# Side-chain changes in a minibinder against a Cronobacter gp18 domain protein

The surface this binder covered was a patchwork of strands and loops. Most of it lay near the target's N-terminus, where two strand segments and the loop between them presented a mix of hydrophobic, polar and acidic side chains. A stretch near the C-terminus completed the site. The target was a cyanophage baseplate Pam3 plug gp18 domain-containing protein from Cronobacter, and the binder was a 93-residue minibinder.

Target sequence: MGNYEIPLTPDNQHFSIDLNGSTYQLRLIWRDGAWIMDIEDTAGQRRLNGLPLLPGVDLLAQHSHLAFGFALRVVSDDGAPPGENTLGITSRLYVLTEPL

Starting binder: HNFDNGDYHIPGVPLQSIEINLKGPVVLNLKLPKDVKGYLVYFIAYSSKTKKFKQLVVKLKSVKEIEKAIKEVIKEARKRGFDKLRVFIFPLN

Backbone model:
Amino acid sequence: MGNYEIPLTPDNQHFSIDLNGSTYQLRLIWRDGAWIMDIEDTAGQRRLNGLPLLPGVDLLAQHSHLAFGFALRVVSDDGAPPGENTLGITSRLYVLTEPL
Amino acid sequence: HNFDNGDYHIPGVPLQSIEINLKGPVVLNLKLPKDVKGYLVYFIAYSSKTKKFKQLVVKLKSVKEIEKAIKEVIKEARKRGFDKLRVFIFPLN
């Protein structure tokens, strides 16, 4: 119902999370100068690997055929992609569950 | 460290999220439903000067316990020199 922050830290992390009534595995890895996200549902049926965290876009926009039912957006205080030490601090990941 | 690797679960939409400036006065206004079995409370403390962070996740059963935990974490985070504290409160079934 609107947007909600996924709490992150500036560390490589892997956790499960309930999004829009389903459970997903999220992995965040700092690699080659960027934060990279993998997302997979628990059945393994919907898996996206290698999604760079970029502000200003829905990270799932090119994968609408997978019908996640939510958008993922990065918002940074300075408008830049999240840095190695800023993920979850000044660059935050949000879930949007309502149609835009 | 490996103690944060992949075994924790975020139960979806937080009931409330709070950002606290540890350099200033703190006013807590918790608006939490009572019809939950308990609460998962996720703390992230951060120093803008050192760029270091620390996190803590606890399971608590009541709003009173949450208020007490937040006050204790504020005290400890100030002692350690953090200047920002993020608190996320999730429902437990």
């Amino acid at each position: 119902m609107g947007n909600y922050e996924i709490p992150l830290t500036p560390d490589n992390q892997h956790f499960s999370i309930d999004l829009n009534g389903s459970t997903y595995q999220l992995r965040l890895i700092w690699r080659d100068g960027a934060w990279i996200m993998d997302i997979e549902d628990t059945a393994g049926q919907r898996r996206l690997n290698g999604l760079p965290l970029l502000p200003g876009v829905d990270l799932l926009a090119q994968h609408s055929h997978l019908a996640f039912g939510f958008a993922l957006r990065v918002v940074s205080d300075d408008g830049a992609p999240p840095g190695e030490n800023t993920l979850g601090i000044t660059s935050r990941l949000y879930v949007l569950t309502e149609p835009l | 460290h490996n103690f944060d690797n992949g075994d924790y679960h975020i139960p979806g939409v937080p009931l409330q999220s709070i950002e606290i400036n540890l350099k200033g006065p703190v006013v807590l206004n918790l608006k939490l439903p009572k019809d939950v079995k308990g609460y998962l409370v996720y703390f992230i403390a951060y120093s803008s000067k050192t760029k270091k962070f620390k996190q803590l996740v606890v399971k608590l059963k009541s709003v009173k316990e949450i208020e007490k935990a937040i006050k204790e974490v504020i005290k400890e985070a100030r002692k350690r020199g953090f200047d920002k504290l993020r608190v996320f409160i999730f429902p437990l079934n």

All structures and binding effects described here were predicted by computation, and none was measured. Each step made one or two changes to the incumbent, the best design up to that point, and ranked the variant against it.

## Step 1: Ile10→Tyr and Phe88→Asn

Computationally, the binder carrying Ile10→Tyr and Phe88→Asn bound less well than the starting design, which remained the incumbent. Ile10, in a binder loop, had rested against target Pro7, Phe15 and Ile17, with backbone hydrogen bonds to Ser16 and Asp18. Phe88, on the binder's fourth strand, had covered target Glu5 and Pro7.

The variant could not be placed reliably on the target. Trading an aromatic ring for a small amide may have removed useful packing, but this step could not separate the two changes.

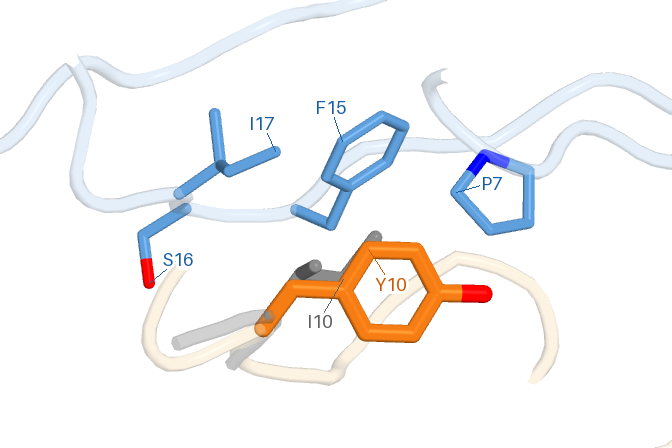
Ile10→Tyr, with the old side chain in gray, the new one in orange, and target Pro7, Phe15, Ser16 and Ile17 in blue. These views use one predicted model apiece and draw its polar contacts as dashes; the text follows the consensus of the predictions, so the two can differ.

## Step 2: Ile44→Lys

Ile44→Lys pushed predicted binding sharply downward and was dropped. Ile44, on the binder's second strand, had leaned on target Thr9, and the lysine variant gave no dependable bound structure. A plausible reason is that threonine's methyl group suits a hydrophobic neighbor, whereas lysine is costly to bury without an opposite charge beside it.

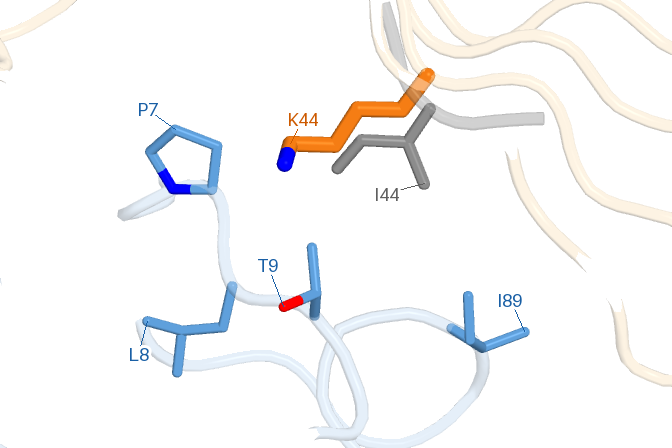
Ile44→Lys beside target Pro7, Leu8, Thr9 and Ile89.

## Step 3: Glu19→Ala

Glu19→Ala greatly weakened predicted affinity for the target, so the glutamate stayed. From the binder's first strand, it had formed a salt bridge with target Arg92. The variant's binding geometry was uncertain, but alanine cannot make that bridge. Binder Lys84 and Arg86 also sat near Arg92, so the glutamate may have been offsetting a cluster of positive charges.

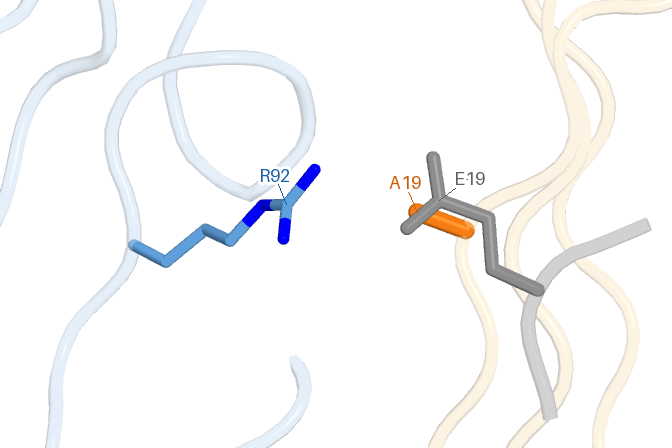
Glu19→Ala with target Arg92.

## Step 4: Arg86→Lys

Arg86→Lys in the binder strengthened modelled binding, and the variant became the incumbent. On the fourth strand, the arginine had made a salt bridge with target Glu5 while pressing against the like-charged target Arg92. Lysine kept the bridge and added a hydrogen bond to the backbone of target Gly88. It remained near Arg92 but no longer packed against it, so both the new bond and the looser contact between positive charges may have helped.

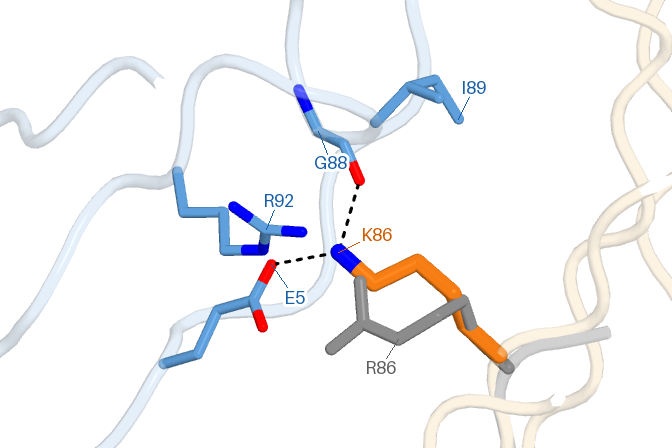
Arg86→Lys among target Glu5, Gly88, Ile89 and Arg92.

## Step 5: Gln55→Arg

The binder carrying Gln55→Arg was computed to bind far better than the incumbent, and the change was carried forward alongside Lys86. Gln55, on the binder's third strand, had only grazed target Thr9. Arginine lay against that threonine, hydrogen-bonded to it and formed a salt bridge with target Asp11. Its long stem and charged tip seem well matched to a loop offering both a hydroxyl and a carboxylate.

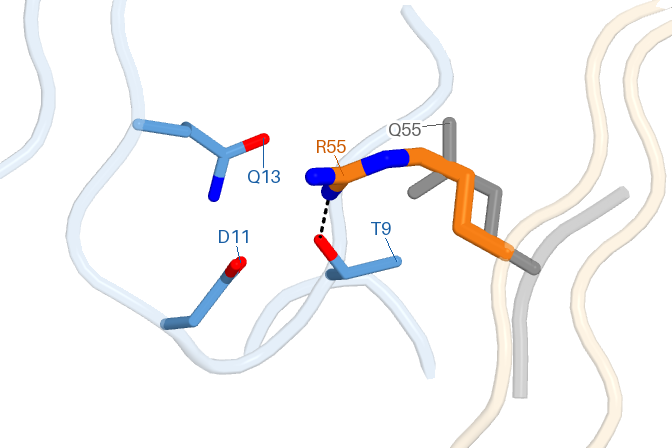
Gln55→Arg with target Thr9, Asp11 and Gln13.

## Step 6: Tyr42→Trp

Tyr42→Trp moved predicted binding downward and was not kept. Either ring, on the binder's second strand, touched target Pro7, and binder Ile44 now reached that proline too. However, binder Arg55 lost its packing on target Thr9 and its bridge to Asp11, while binder Glu19 came close to the like-charged target Glu5. The larger ring may have shifted how the proteins sat together.

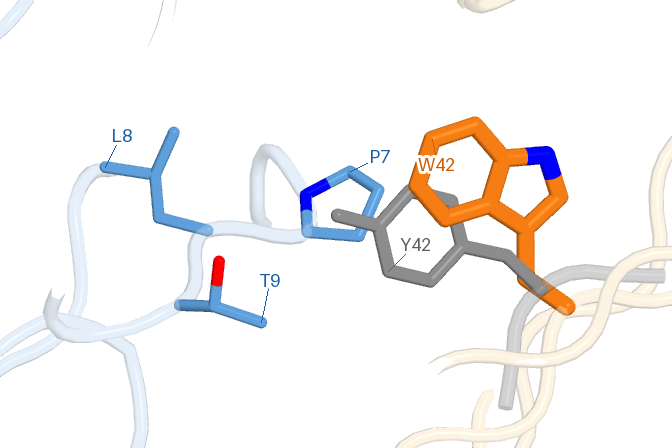
Tyr42→Trp next to target Pro7, Leu8 and Thr9.

## Step 7: Tyr8→His and Ile10→Tyr

Together, Tyr8→His and Ile10→Tyr left predicted affinity about where it was, and the incumbent stood. In the binder's loop, His8 rested on target Phe15 as tyrosine had, with a backbone hydrogen bond to target Ser16. Binder Tyr10 kept the isoleucine's contacts and added a hydrogen bond to the backbone of target Pro7, while binder Tyr42 lost contact with that proline.

Gains and losses may have cancelled. Since Tyr10 was tolerated in this setting, Phe88→Asn looks the likelier cause of the decline in step 1, though neither was tested alone.

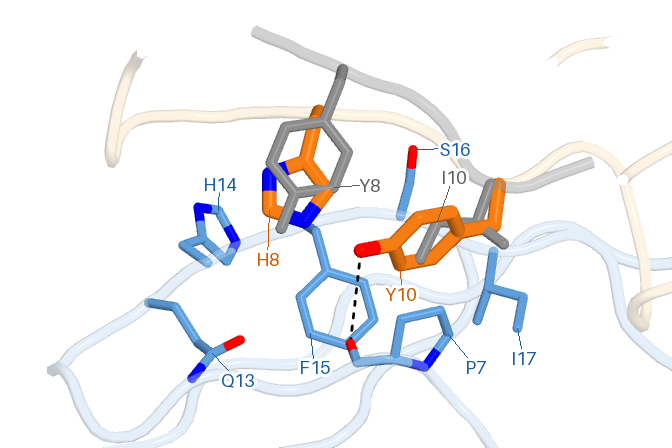
Tyr8→His and Ile10→Tyr along target Pro7, Gln13, His14, Phe15, Ser16 and Ile17.

## Step 8: Lys51→Asn

Lys51→Asn in the binder left modelled binding essentially unchanged and was not adopted. Both side chains, on the third strand, lay against target Asn85. That partner is uncharged, which may be why losing the lysine's charge mattered little.

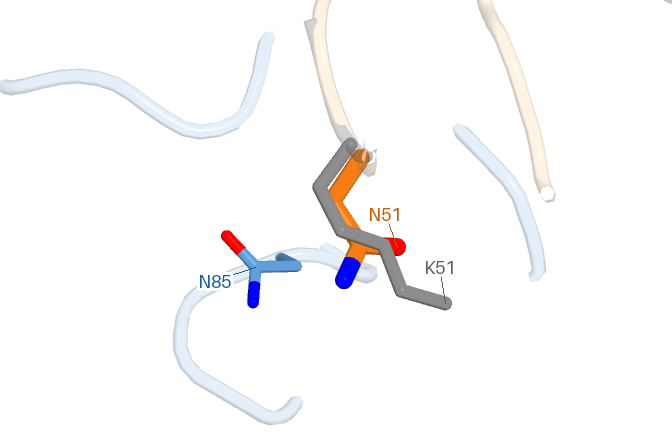
Lys51→Asn beside target Asn85.

## Step 9: Arg55→Tyr

In the calculations, the binder carrying Arg55→Tyr compared very unfavorably with the incumbent and was set aside. Arginine had engaged target Thr9 and Asp11, whereas tyrosine found no consistent contact with the target. Although large and able to hydrogen-bond, the rigid, neutral ring apparently could not stand in for a flexible cation.

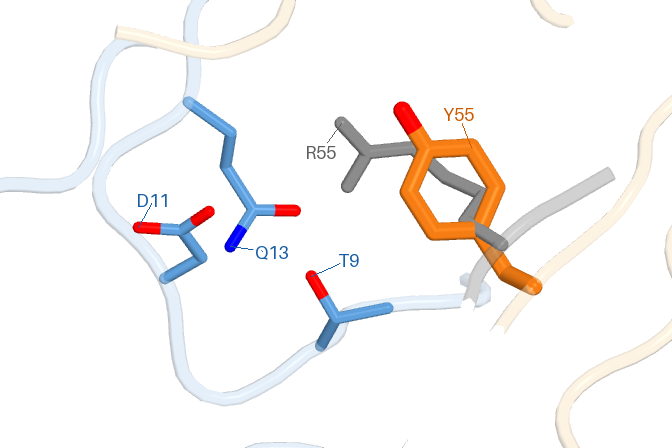
Arg55→Tyr with target Thr9, Asp11 and Gln13.

## Step 10: Arg55→Ser

Arg55→Ser pushed expected binding downward, so arginine stayed. Serine made no lasting contact, giving up the packing and hydrogen bond at target Thr9 and the salt bridge to Asp11. It was probably too short to reach them. The contacts did not explain why it cost less than tyrosine.

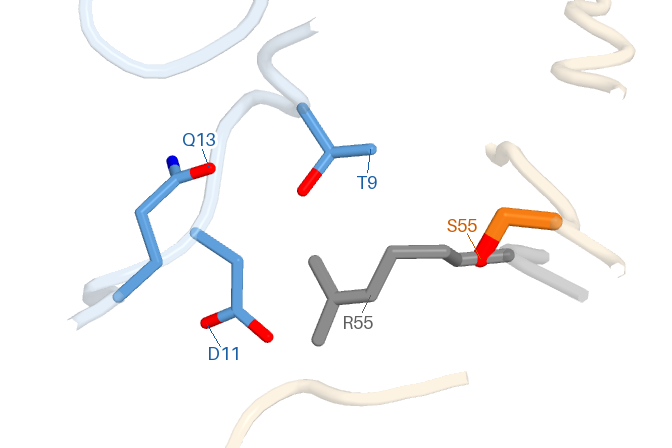
Arg55→Ser with target Thr9, Asp11 and Gln13.

## Step 11: His9→Asn

His9→Asn weakened computed affinity by a large margin and was discarded. In the binder's loop, histidine had hydrogen-bonded to target Ser16 and Asp18 and packed against Ser16 and Ile17. Asparagine retained only the Ser16 contacts, and binder Arg55 also lost its packing on target Thr9. The imidazole ring seems to have spanned this strand in a way the smaller amide could not.

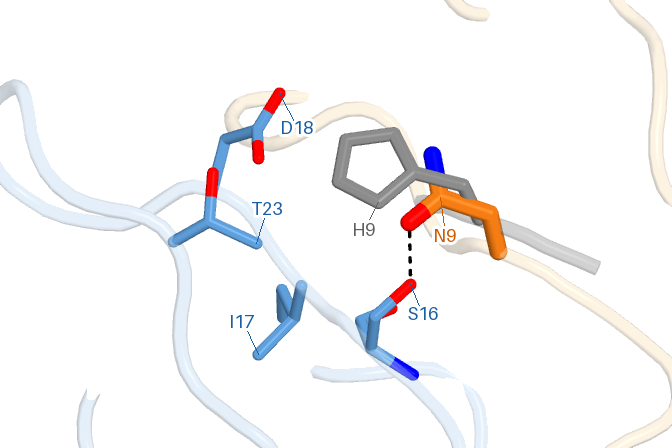
His9→Asn near target Ser16, Ile17, Asp18 and Thr23.

## Step 12: Ile10→Met

Ile10→Met in the binder greatly weakened predicted binding, and isoleucine was retained. Methionine preserved the packing on target Pro7, Phe15 and Ile17 and the backbone hydrogen bonds, and it also reached target Ile6. Elsewhere, binder Arg55 lost its salt bridge to target Asp11.

That loss may have contributed, though the contacts do not fully explain so large a drop. Size alone is an unlikely cause, because the bulkier tyrosine was accommodated in step 7.

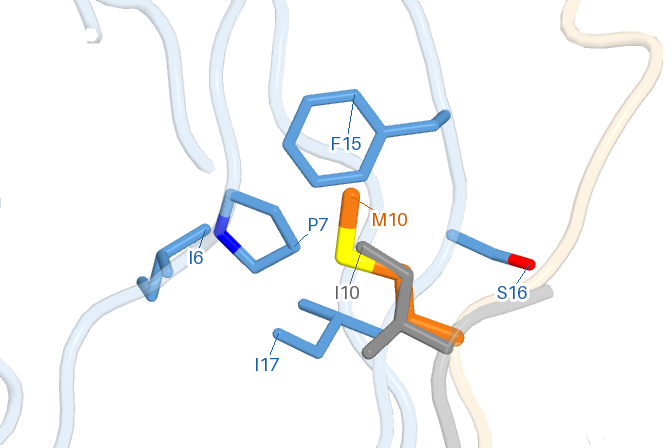
Ile10→Met among target Ile6, Pro7, Phe15, Ser16 and Ile17.

## Step 13: Pro14→Leu and Tyr42→Val

Computationally, the binder carrying Pro14→Leu and Tyr42→Val bound better than the incumbent, and both changes were carried forward. Leu14, in the binder's loop, lay on target Tyr4 as proline had, and binder Val42 maintained the contact with target Pro7. In addition, the backbone of binder Gly12 gained a hydrogen bond to target Asp18, and binder Ile44 settled against Pro7.

Removing proline may have freed the loop, and valine may have let the sheet sit closer. Neither change was tried alone, so the credit belongs to the pair.

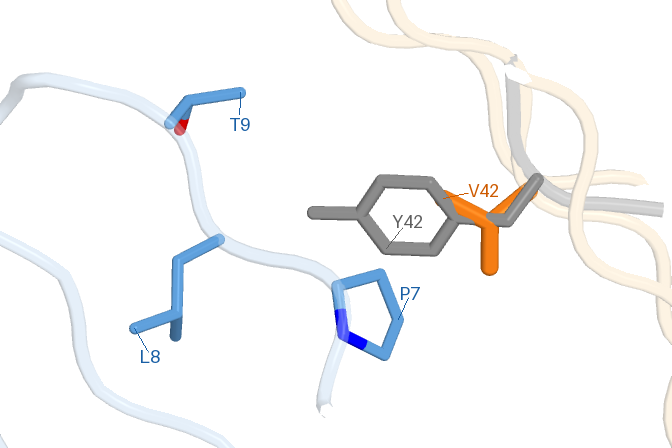
Tyr42→Val next to target Pro7, Leu8 and Thr9.

## Step 14: Ile66→Val

Ile66→Val moved predicted binding in neither direction to any clear degree, and the incumbent remained. Neither side chain at this position in the binder's first helix made a persistent target contact. Trimming one carbon there presumably left the binding face undisturbed.

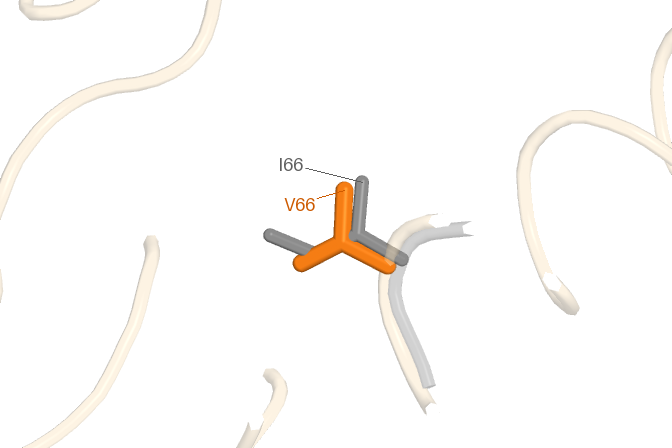
Ile66→Val, with no target residue close enough to be drawn.

## Step 15: Arg55→Thr

Arg55→Thr sharply weakened modelled affinity and was not kept. Threonine merely brushed target Thr9, without arginine's hydrogen bond or its salt bridge to Asp11, and binder Val42 came away from target Pro7. Like glutamine, tyrosine and serine, it lacked the combination of reach and positive charge that this position appeared to reward.

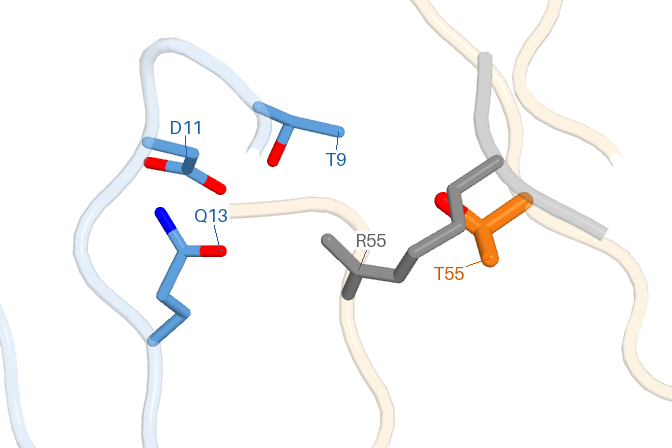
Arg55→Thr with target Thr9, Asp11 and Gln13.

## Step 16: Tyr8→Val

Tyr8→Val in the binder weakened predicted binding, so tyrosine stayed. Valine still touched target Phe15 and kept the backbone pairing with target Ser16, even adding a backbone hydrogen bond to that serine. However, binder Val42 lost contact with target Pro7. A flat ring, whether tyrosine or the histidine of step 7, may fit against Phe15 better than a short, branched side chain.

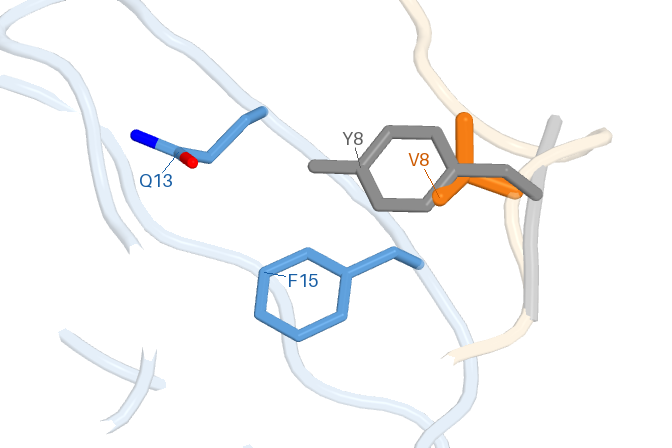
Tyr8→Val beside target Gln13 and Phe15.

## The highest-ranked design

The best design overall was the variant from step 13, carrying Pro14→Leu, Tyr42→Val, Gln55→Arg and Arg86→Lys. It was predicted to bind far better than the start, and its interface was modelled with confidence.

Final binder: HNFDNGDYHIPGVLLQSIEINLKGPVVLNLKLPKDVKGYLVVFIAYSSKTKKFKRLVVKLKSVKEIEKAIKEVIKEARKRGFDKLKVFIFPLN

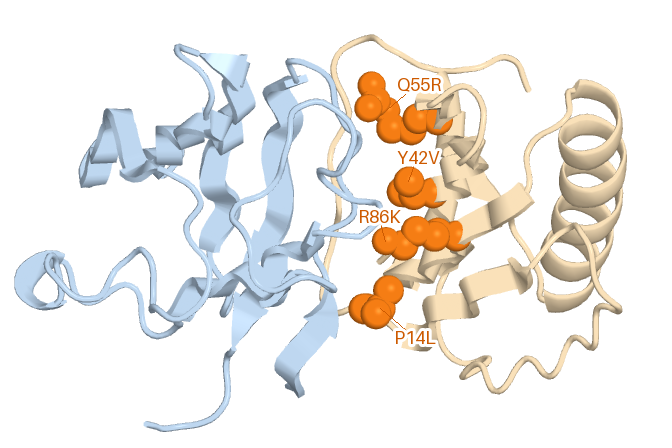
The final complex, with the target in pale blue, the binder in pale orange and the side chains that differ from the start as orange spheres.

## What this target wants from a binder

The predictions favored a binder loop whose backbone paired with the target strand at Ser16 and Asp18. Along that loop, they favored a ring at position 8 against target Phe15, histidine at 9, and isoleucine at 10 against target Pro7, Phe15 and Ile17. On the binder's sheet, hydrophobic Val42, Ile44, Phe88 and Phe90 surrounded target Pro7. Val42 was favored together with Leu14, which covered target Tyr4.

The predictions also favored matching the target's charges: binder Arg55 with target Asp11, binder Glu19 with target Arg92, and binder Lys86 with target Glu5. Arginine at 55 had the broadest support, outranking every alternative tried.

The binder changes they argued against were a neutral residue at 55, alanine at 19, lysine at 44, tryptophan at 42, methionine at 10, and replacing the rings at 8 and 9 with smaller side chains. Some of these kept every local contact while disturbing another elsewhere, so a change is best judged across the whole predicted interface.